Editing a minibinder against the transcriptional regulator GcvA

Target, GcvA from Alphaproteobacteria: MVLNRLPPLNALRAFEVVARLGSMSRAADELSVTPGAVSQQIRQLEEFIGVDLFVRQGRSLEPTEAGRAAAASASEAFDKLGQAVALMRRPVKRTRLTVSVAPSFAGKWLAPRLYRFQELHPGIEVWISADSTRADLSGGETDLGIRYGPGGDISLNETLLLREEVLPVCSPDLLGQTQISRPGDLAEQTLLHDASPESEVDGADWASWLRAKHIRGVPVRGGVRFNQSALVIDAAVAGRGVALAKRTLAQNDLASGRLVSLFADGASPVRSAYHIVTQRGRDLDEDIESFIQWLEAEARDHEEAIDEL

Starting minibinder: MLSEEEKEKIYRKIRKELRRFMRKYPWKEVIKDKKVNKKFVKMMKKHGVKQGSYLWSFVIRVYLEEKRKE

Predicted structure:
Amino acid sequence: MVLNRLPPLNALRAFEVVARLGSMSRAADELSVTPGAVSQQIRQLEEFIGVDLFVRQGRSLEPTEAGRAAAASASEAFDKLGQAVALMRRPVKRTRLTVSVAPSFAGKWLAPRLYRFQELHPGIEVWISADSTRADLSGGETDLGIRYGPGGDISLNETLLLREEVLPVCSPDLLGQTQISRPGDLAEQTLLHDASPESEVDGADWASWLRAKHIRGVPVRGGVRFNQSALVIDAAVAGRGVALAKRTLAQNDLASGRLVSLFADGASPVRSAYHIVTQRGRDLDEDIESFIQWLEAEARDHEEAIDEL
Amino acid sequence: MLSEEEKEKIYRKIRKELRRFMRKYPWKEVIKDKKVNKKFVKMMKKHGVKQGSYLWSFVIRVYLEEKRKE
């Protein structure tokens, strides 16, 4: 356990404040103790660590190399402790549900559907955080997440929500103006690239798709690259070229007719999927359970709308 | 899952009505006008083509490809 090997926390706190303020006297004021008490805490920490963390340079106090190396980490640790105290003060009864969602999924799939949840549960305020980084479920600020990825994070409960595939799509206007009847015709088209980090890992890029379909003679250099999947789809809707789109994210545009899919066997499954994630070891309250059940129902409706049989 | 032959049979059955519909309502109106969109969805559903399905995309794509060749 890391806690069994830490120095006294008051000594680490004294270190952080002195490093941040550059003064024993100012640190003493912040900590509501004497400068002598602060100095004693610093010496205690230096004895525990085995190296000096500050030196006097004439009349001023300066951190050593070891002190400078540790200062940011110590500040971040005490910020986290402050966040924990803030959570201790939160009301027990929940009035707000906070969901961390992959940005393109938030915009293309979840946001257009959220009004249906609000109609079913008008007393629950839902806050969507569209963040491409991992959800911080451990801090208690996020109640659940919807992640896109291969899964397998053993620190979390993960439930499959939706599988994904990619397929070439373009606007009806583009398809009506130029010949795009077979994959080789893409050589004459502007390719729209999904350069999001997850698409590269999945092999869900144009080069991988062309290779998997055994297509030669289509250059993949050029075109336009976007770091978010939703932007690729928007560009295709605007008639700017042919996108290799994630089906889930393009579904509303396909259903409306703003996009059409290309080629008979154009779709390719990808390894990543959308998962509902929650913290292990926590009981889920009724609001979280209601939202999860609603998500699962919406996902079933999505799959039924796509499936002919 | 429908085979390519089964999809082509469905397209052949809807083709005349689809072409008549598009002569009356340009595709831009089908996309933008809610009333025209509902009529289109209903016509497609009458022929077993559910909005947003794989078959839906197939039918629209084949029509657009045929129209371009004219």

Every structure and binding effect described here was predicted by computer, not measured.

Round 1 made K28L/R68K in the starting design, the first parent, and predicted affinity decreased sharply. The binder's Arg68, on helix 4, had lain along the target loop from Gly176 to Gln179 (all three-digit positions are the target's). Lysine kept a hydrogen bond to the Thr178 backbone but shifted toward Leu175, and neighboring binder residues lost packing. Position 28 contributed little either way, so the lost arginine is the likelier cause.

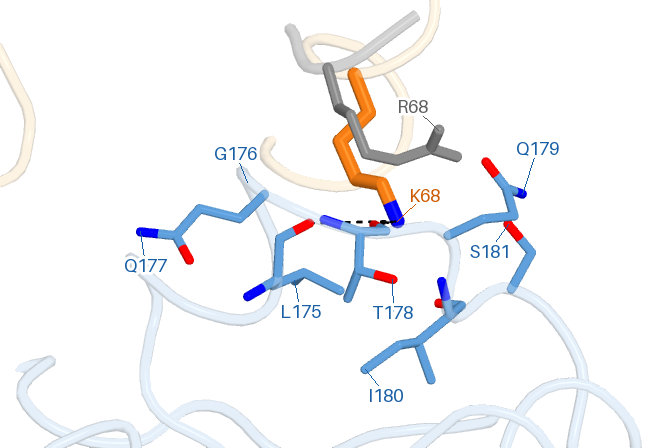
R68K beside target residues Leu175 to Ser181, with the old side chain gray, the new one orange and the target blue. Throughout, dashed lines are the polar contacts of just the one model drawn; the discussion ignores those that don't recur across predictions.

Round 2 tried E4I/K50R/Q51Y/L55E, which was predicted to be very damaging. In the parent, loop residue Lys50 hydrogen-bonded to the backbone of Glu304 and Asp307, Gln51 to that of Ala255, and Leu55 rested on Glu308. The variant could not be placed reliably, so repulsion between Glu55 and Glu308 is only a guess.

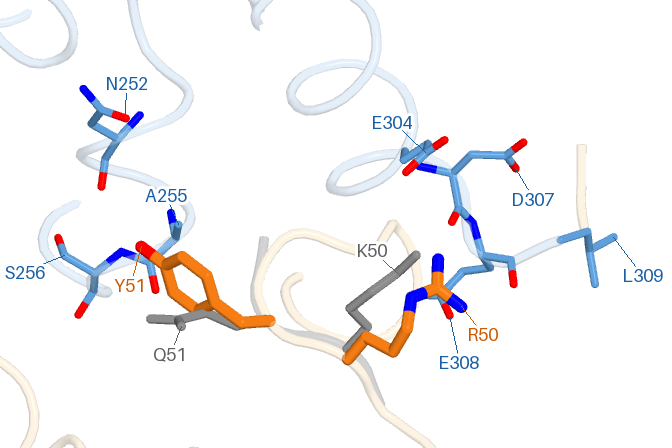
Q51Y and K50R overlaid on the parent's pose, near target Ala255, Glu304 and Asp307.

With K50E/R68K in round 3, predicted affinity was much lower. No trustworthy binding mode emerged. Glutamate cannot donate the hydrogen bonds Lys50 made and would face an acidic stretch of the target, although R68K may share the blame.

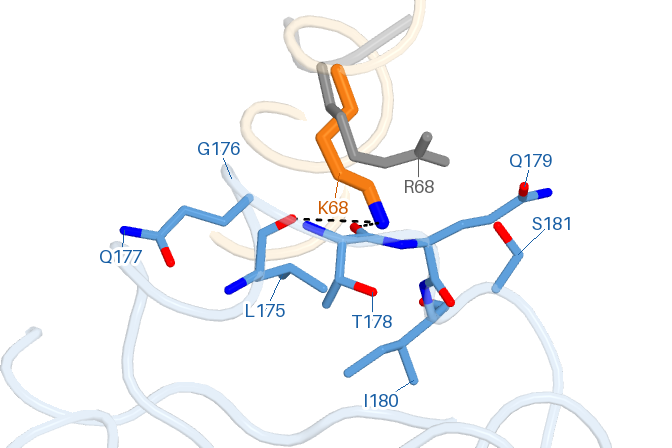
R68K and the target loop around Gly176 to Gln179.

Round 4 introduced M1R/K7M/Q51P/Y54D, and predicted affinity increased, making this the new parent. At the start of helix 4, Tyr54 had hydrogen-bonded to Glu165 and leaned on Arg247 and Ile306. Aspartate instead formed a salt bridge with Arg247, while its backbone bonded to Glu308. Pro51 gave up a hydrogen bond but stayed against Ala255, and Ser57 gained hydrogen bonds to Ser261. Arg1 and Met7 only grazed the target. The charge pair is a plausible source of the gain, though no edit was tested alone.

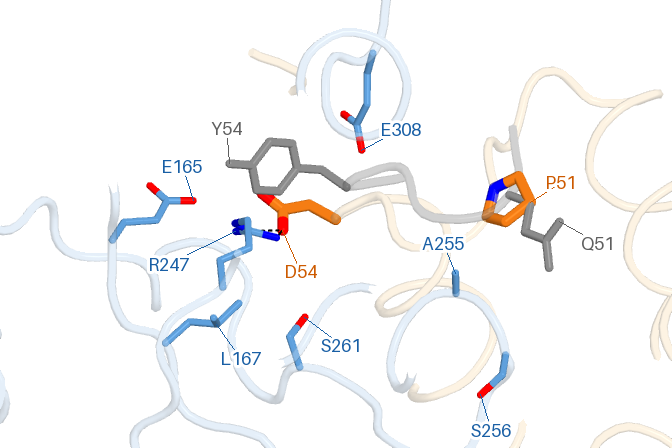
Y54D and Q51P with target Glu165, Arg247, Ala255 and Glu308.

In round 5, M7E/R61A lowered predicted affinity greatly. From the middle of helix 4, Arg61 had packed against Leu175 and Leu262 and hydrogen-bonded to the backbone of Ser261 and Leu262. Alanine was left just brushing Leu175, and Leu2, Glu4 and Ile31 also lost contacts. Since Met7 was peripheral, the truncation probably mattered more.

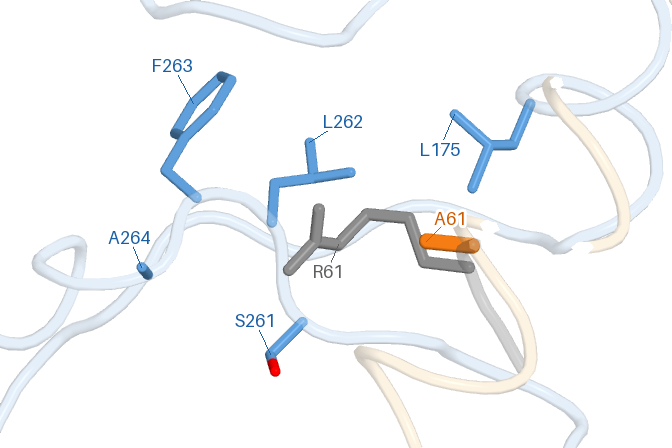
R61A facing target Leu175, Ser261 and Leu262.

Round 6 combined N37E/S53Y/R61H/L64E and was predicted to be highly damaging. The modelled complex was too uncertain to read. Leu64 had covered Pro172 and Leu175, a nonpolar patch where a carboxylate should be costly, and histidine may lack the reach of Arg61.

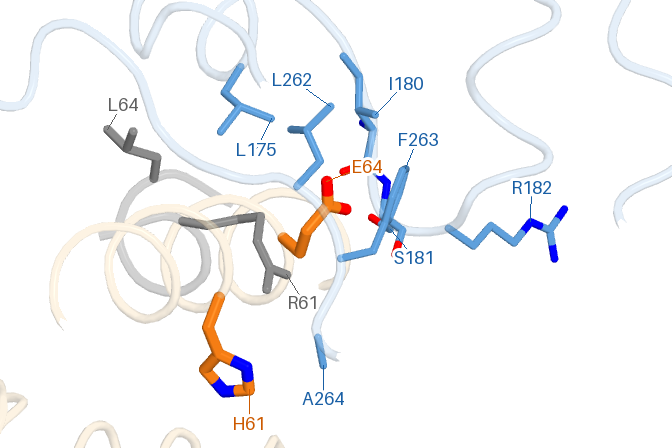
R61H and L64E overlaid on the parent's pose, near target Leu175, Ile180 and Leu262.

Predicted affinity decreased with D54Y/E65I in round 7. The restored tyrosine found Glu165 again and packed against Leu167 and Ala267, but the salt bridge to Arg247 was gone. Position 65 stayed at the fringe with either side chain, which supports the inference that Asp54 contributed to the gain in round 4.

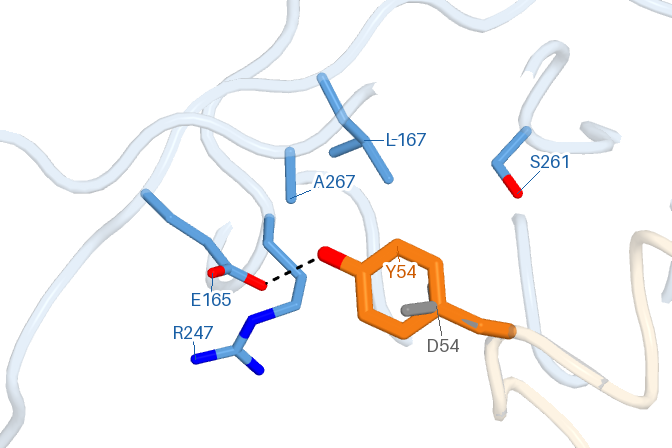
D54Y with the parent overlaid on the new pose, among target Glu165, Leu167, Arg247 and Ala267.

Round 8 tested K28E/I31L/L55F/E65D, and predicted affinity was lower. On helix 2, Ile31 had rested on both Gly257 and Arg258, whereas leucine kept only Gly257. Phe55 reached Leu309 but lost the backbone hydrogen bond to Glu308. Lys50 and Arg68 also lost bonds, to Asp307 and Thr178, so the new packing apparently did not cover the losses.

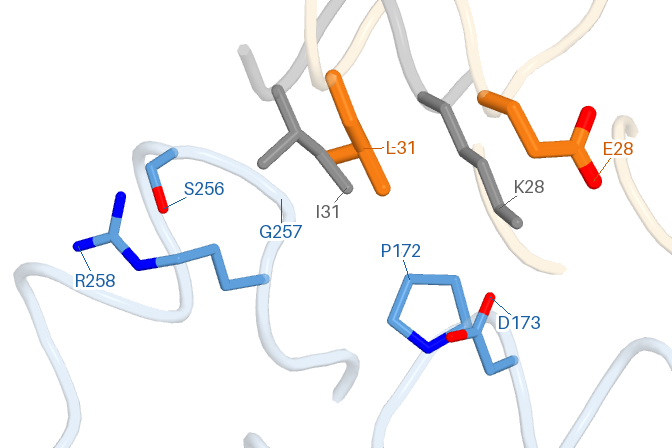
I31L and K28E near target Asp173, Gly257 and Arg258.

For E4P/D54L/L55F/R68Q in round 9, predicted affinity decreased steeply. Leucine could not pair with the charge of Arg247, the shorter Gln68 only skimmed the loop that arginine had held, and Pro4 left Ala264. Phe55 again traded its bond to Glu308 for contact with Leu309. Loosening both ends of helix 4 together may explain the size of the drop.

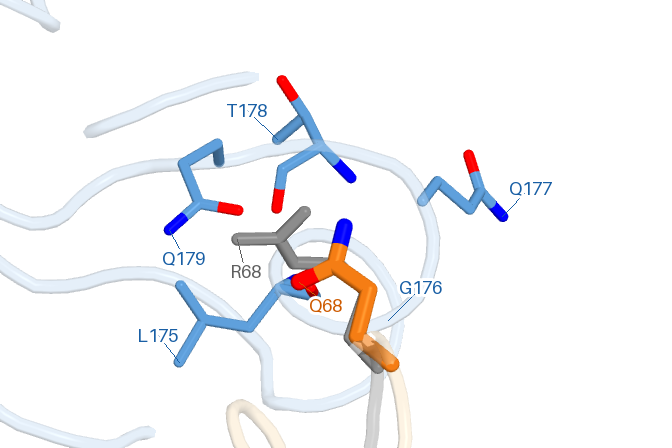
R68Q alongside target residues Leu175 to Gln179.

Round 10, I31T/S53M, gave a far lower predicted affinity. The smaller, polar Thr31 hardly reached Gly257 and Arg258. Met53 settled against Glu308 and Leu309, while Lys50 exchanged its bonds to the target backbone for a salt bridge with Glu308. Either the lost packing or the rearranged loop could be responsible, and an extra salt bridge was no guarantee of improvement.

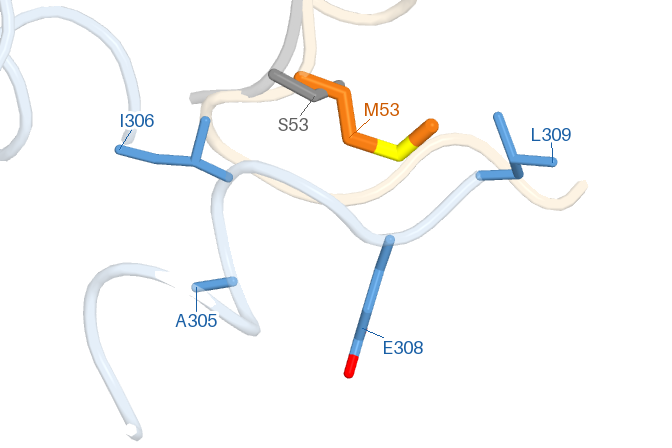
S53M next to target Ala305, Ile306, Glu308 and Leu309.

The L2K/R61W pair in round 11 was predicted to be damaging. Tryptophan packed against Leu175, Ser181 and Phe263 and hydrogen-bonded to the Ile180 backbone, replacing arginine's bonds to Ser261 and Leu262. Lys2 lost the packing that leucine had on Glu308. The penalty was smaller than in the round with Ala61, perhaps because a large side chain still filled the site.

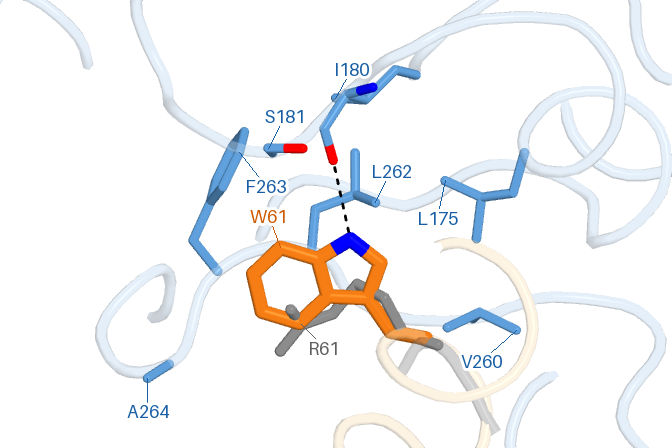
R61W among target Leu175, Ile180, Ser181 and Phe263.

Round 12 made L2F/S53A, which was predicted to be tolerated but offered no gain, so the parent stayed. Both new side chains lay against Glu308, and added packing by Lys50 and Arg61 came with the loss of Arg68's bond to Thr178. Keeping position 2 hydrophobic and position 53 small seemingly disturbed little.

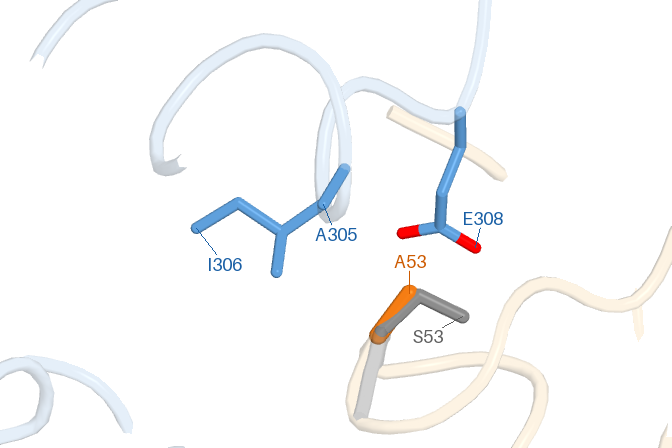
S53A beside target Ala305, Ile306 and Glu308.

In round 13, R1S/L2I/I31L/S57N brought a large decrease in predicted affinity. Ser57, on helix 4, had fitted against Val260 and Ser261, hydrogen-bonding to both the backbone and side chain of the latter. Asparagine lost those bonds, and Ile60 came off Val260, suggesting little room for a larger residue. Leu31 kept its packing this time, but the binder's N-terminal contacts weakened and may also have counted.

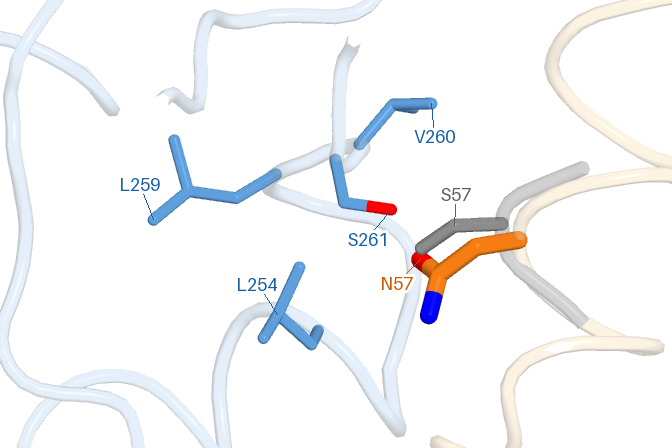
S57N against target Val260 and Ser261.

Round 14 tried L2V/E4R/W27L/L64A, and predicted affinity was much lower. Trp27, on helix 2, had spanned Pro172 and Gly257, while leucine scarcely met Pro172. Ala64 still touched Pro172 and Leu175, though with less nonpolar surface to offer. Val2 moved to Leu309 and Arg4 largely let go of Ala264. Shrinking two side chains around Pro172 at once may have been too much.

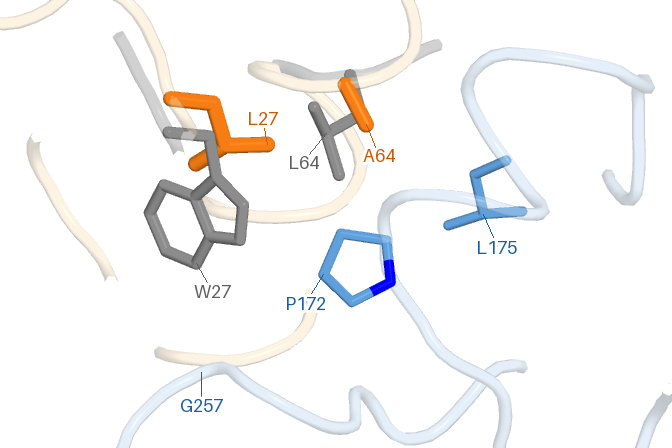
L64A and W27L around target Pro172, Leu175 and Gly257.

W27L/E65Q, in round 15, was predicted to be advantageous and became the parent. With Leu64 present, Leu27 packed against Pro172, though it no longer reached Gly257. Gln65, like the glutamate before it, only brushed Ile180 and Ser181. These contacts do not explain the gain, but the result suggests W27L alone did not account for round 14.

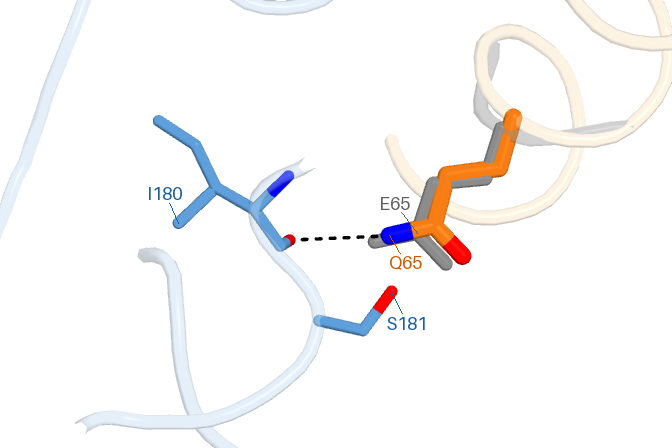
E65Q near target Ile180 and Ser181.

Round 16 introduced R61Y/V62K, and predicted affinity was essentially unchanged, so neither edit was kept. Tyrosine preserved the packing on Leu175 and Leu262 and hydrogen-bonded to the Ile180 backbone, while Lys62 made no lasting contact. Position 61 therefore seems not to need a positive charge. Packing on both leucines, which alanine and tryptophan lacked, may matter more.

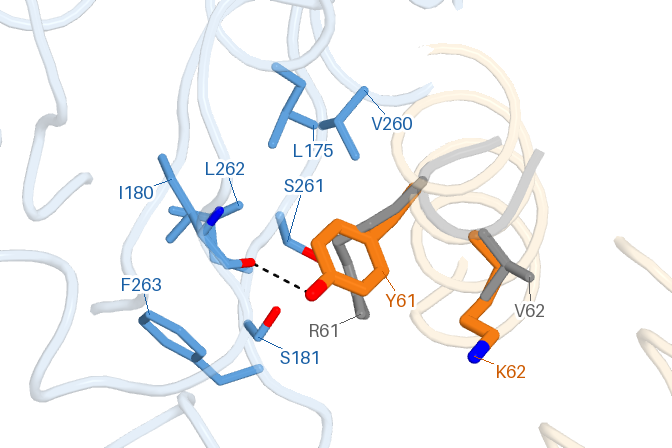
R61Y and V62K with target Leu175, Ile180 and Leu262.

With R1E/I31V/L55Y/L64Q in round 17, predicted affinity decreased greatly. In this parent Arg1 formed a salt bridge with Glu165, despite lying near the like-charged Arg247, and glutamate removed it. Tyr55 lost the backbone bond to Glu308. Gln64 hydrogen-bonded to the Pro172 backbone but put a polar group on the nonpolar patch, and Arg68 lost part of its packing. Val31 kept its contacts and seems the least likely cause.

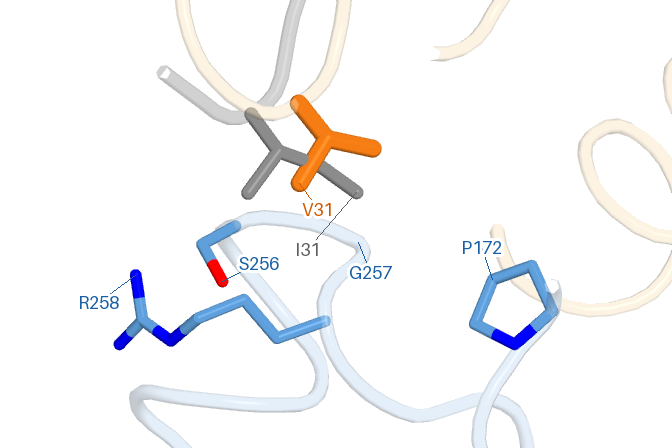
I31V beside target Gly257 and Arg258.

The best design overall came from round 15 and carried M1R/K7M/W27L/Q51P/Y54D/E65Q relative to the start, with higher predicted affinity and a confidently modelled interface.

Its sequence: RLSEEEMEKIYRKIRKELRRFMRKYPLKEVIKDKKVNKKFVKMMKKHGVKPGSDLWSFVIRVYLQEKRKE

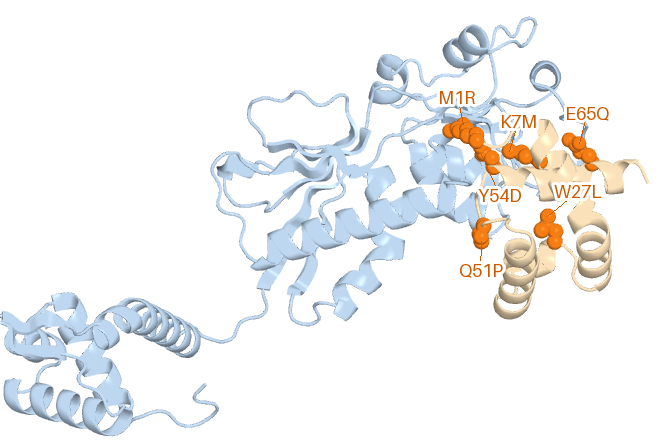
The final complex, with the target pale blue, the binder pale orange and side chains changed from the start as orange spheres.

The predictions favor a binder whose helix 4 carries most of the interface. That means aspartate at 54 opposite the target's Arg247, a small hydrogen-bonding serine at 57 against Ser261, and isoleucine at 60 on Val260. Further along, they favor arginine or tyrosine at 61 spanning Leu175 and Leu262, leucine at 64 on Pro172 and Leu175, and arginine at 68 along the Gly176 to Gln179 loop. Support comes from nonpolar residues at binder positions 27 and 31, and from Lys50 bonding to the backbone of the target's acidic tail.

They disfavor truncating position 61, shortening 68, making 31 or 64 polar, reversing the charge at 50, enlarging 53 or 57, and putting an aromatic or acidic residue at 55. Every round changed several residues, so these preferences are inferences, firmest at positions such as 54 and 61, where different variants told a consistent story.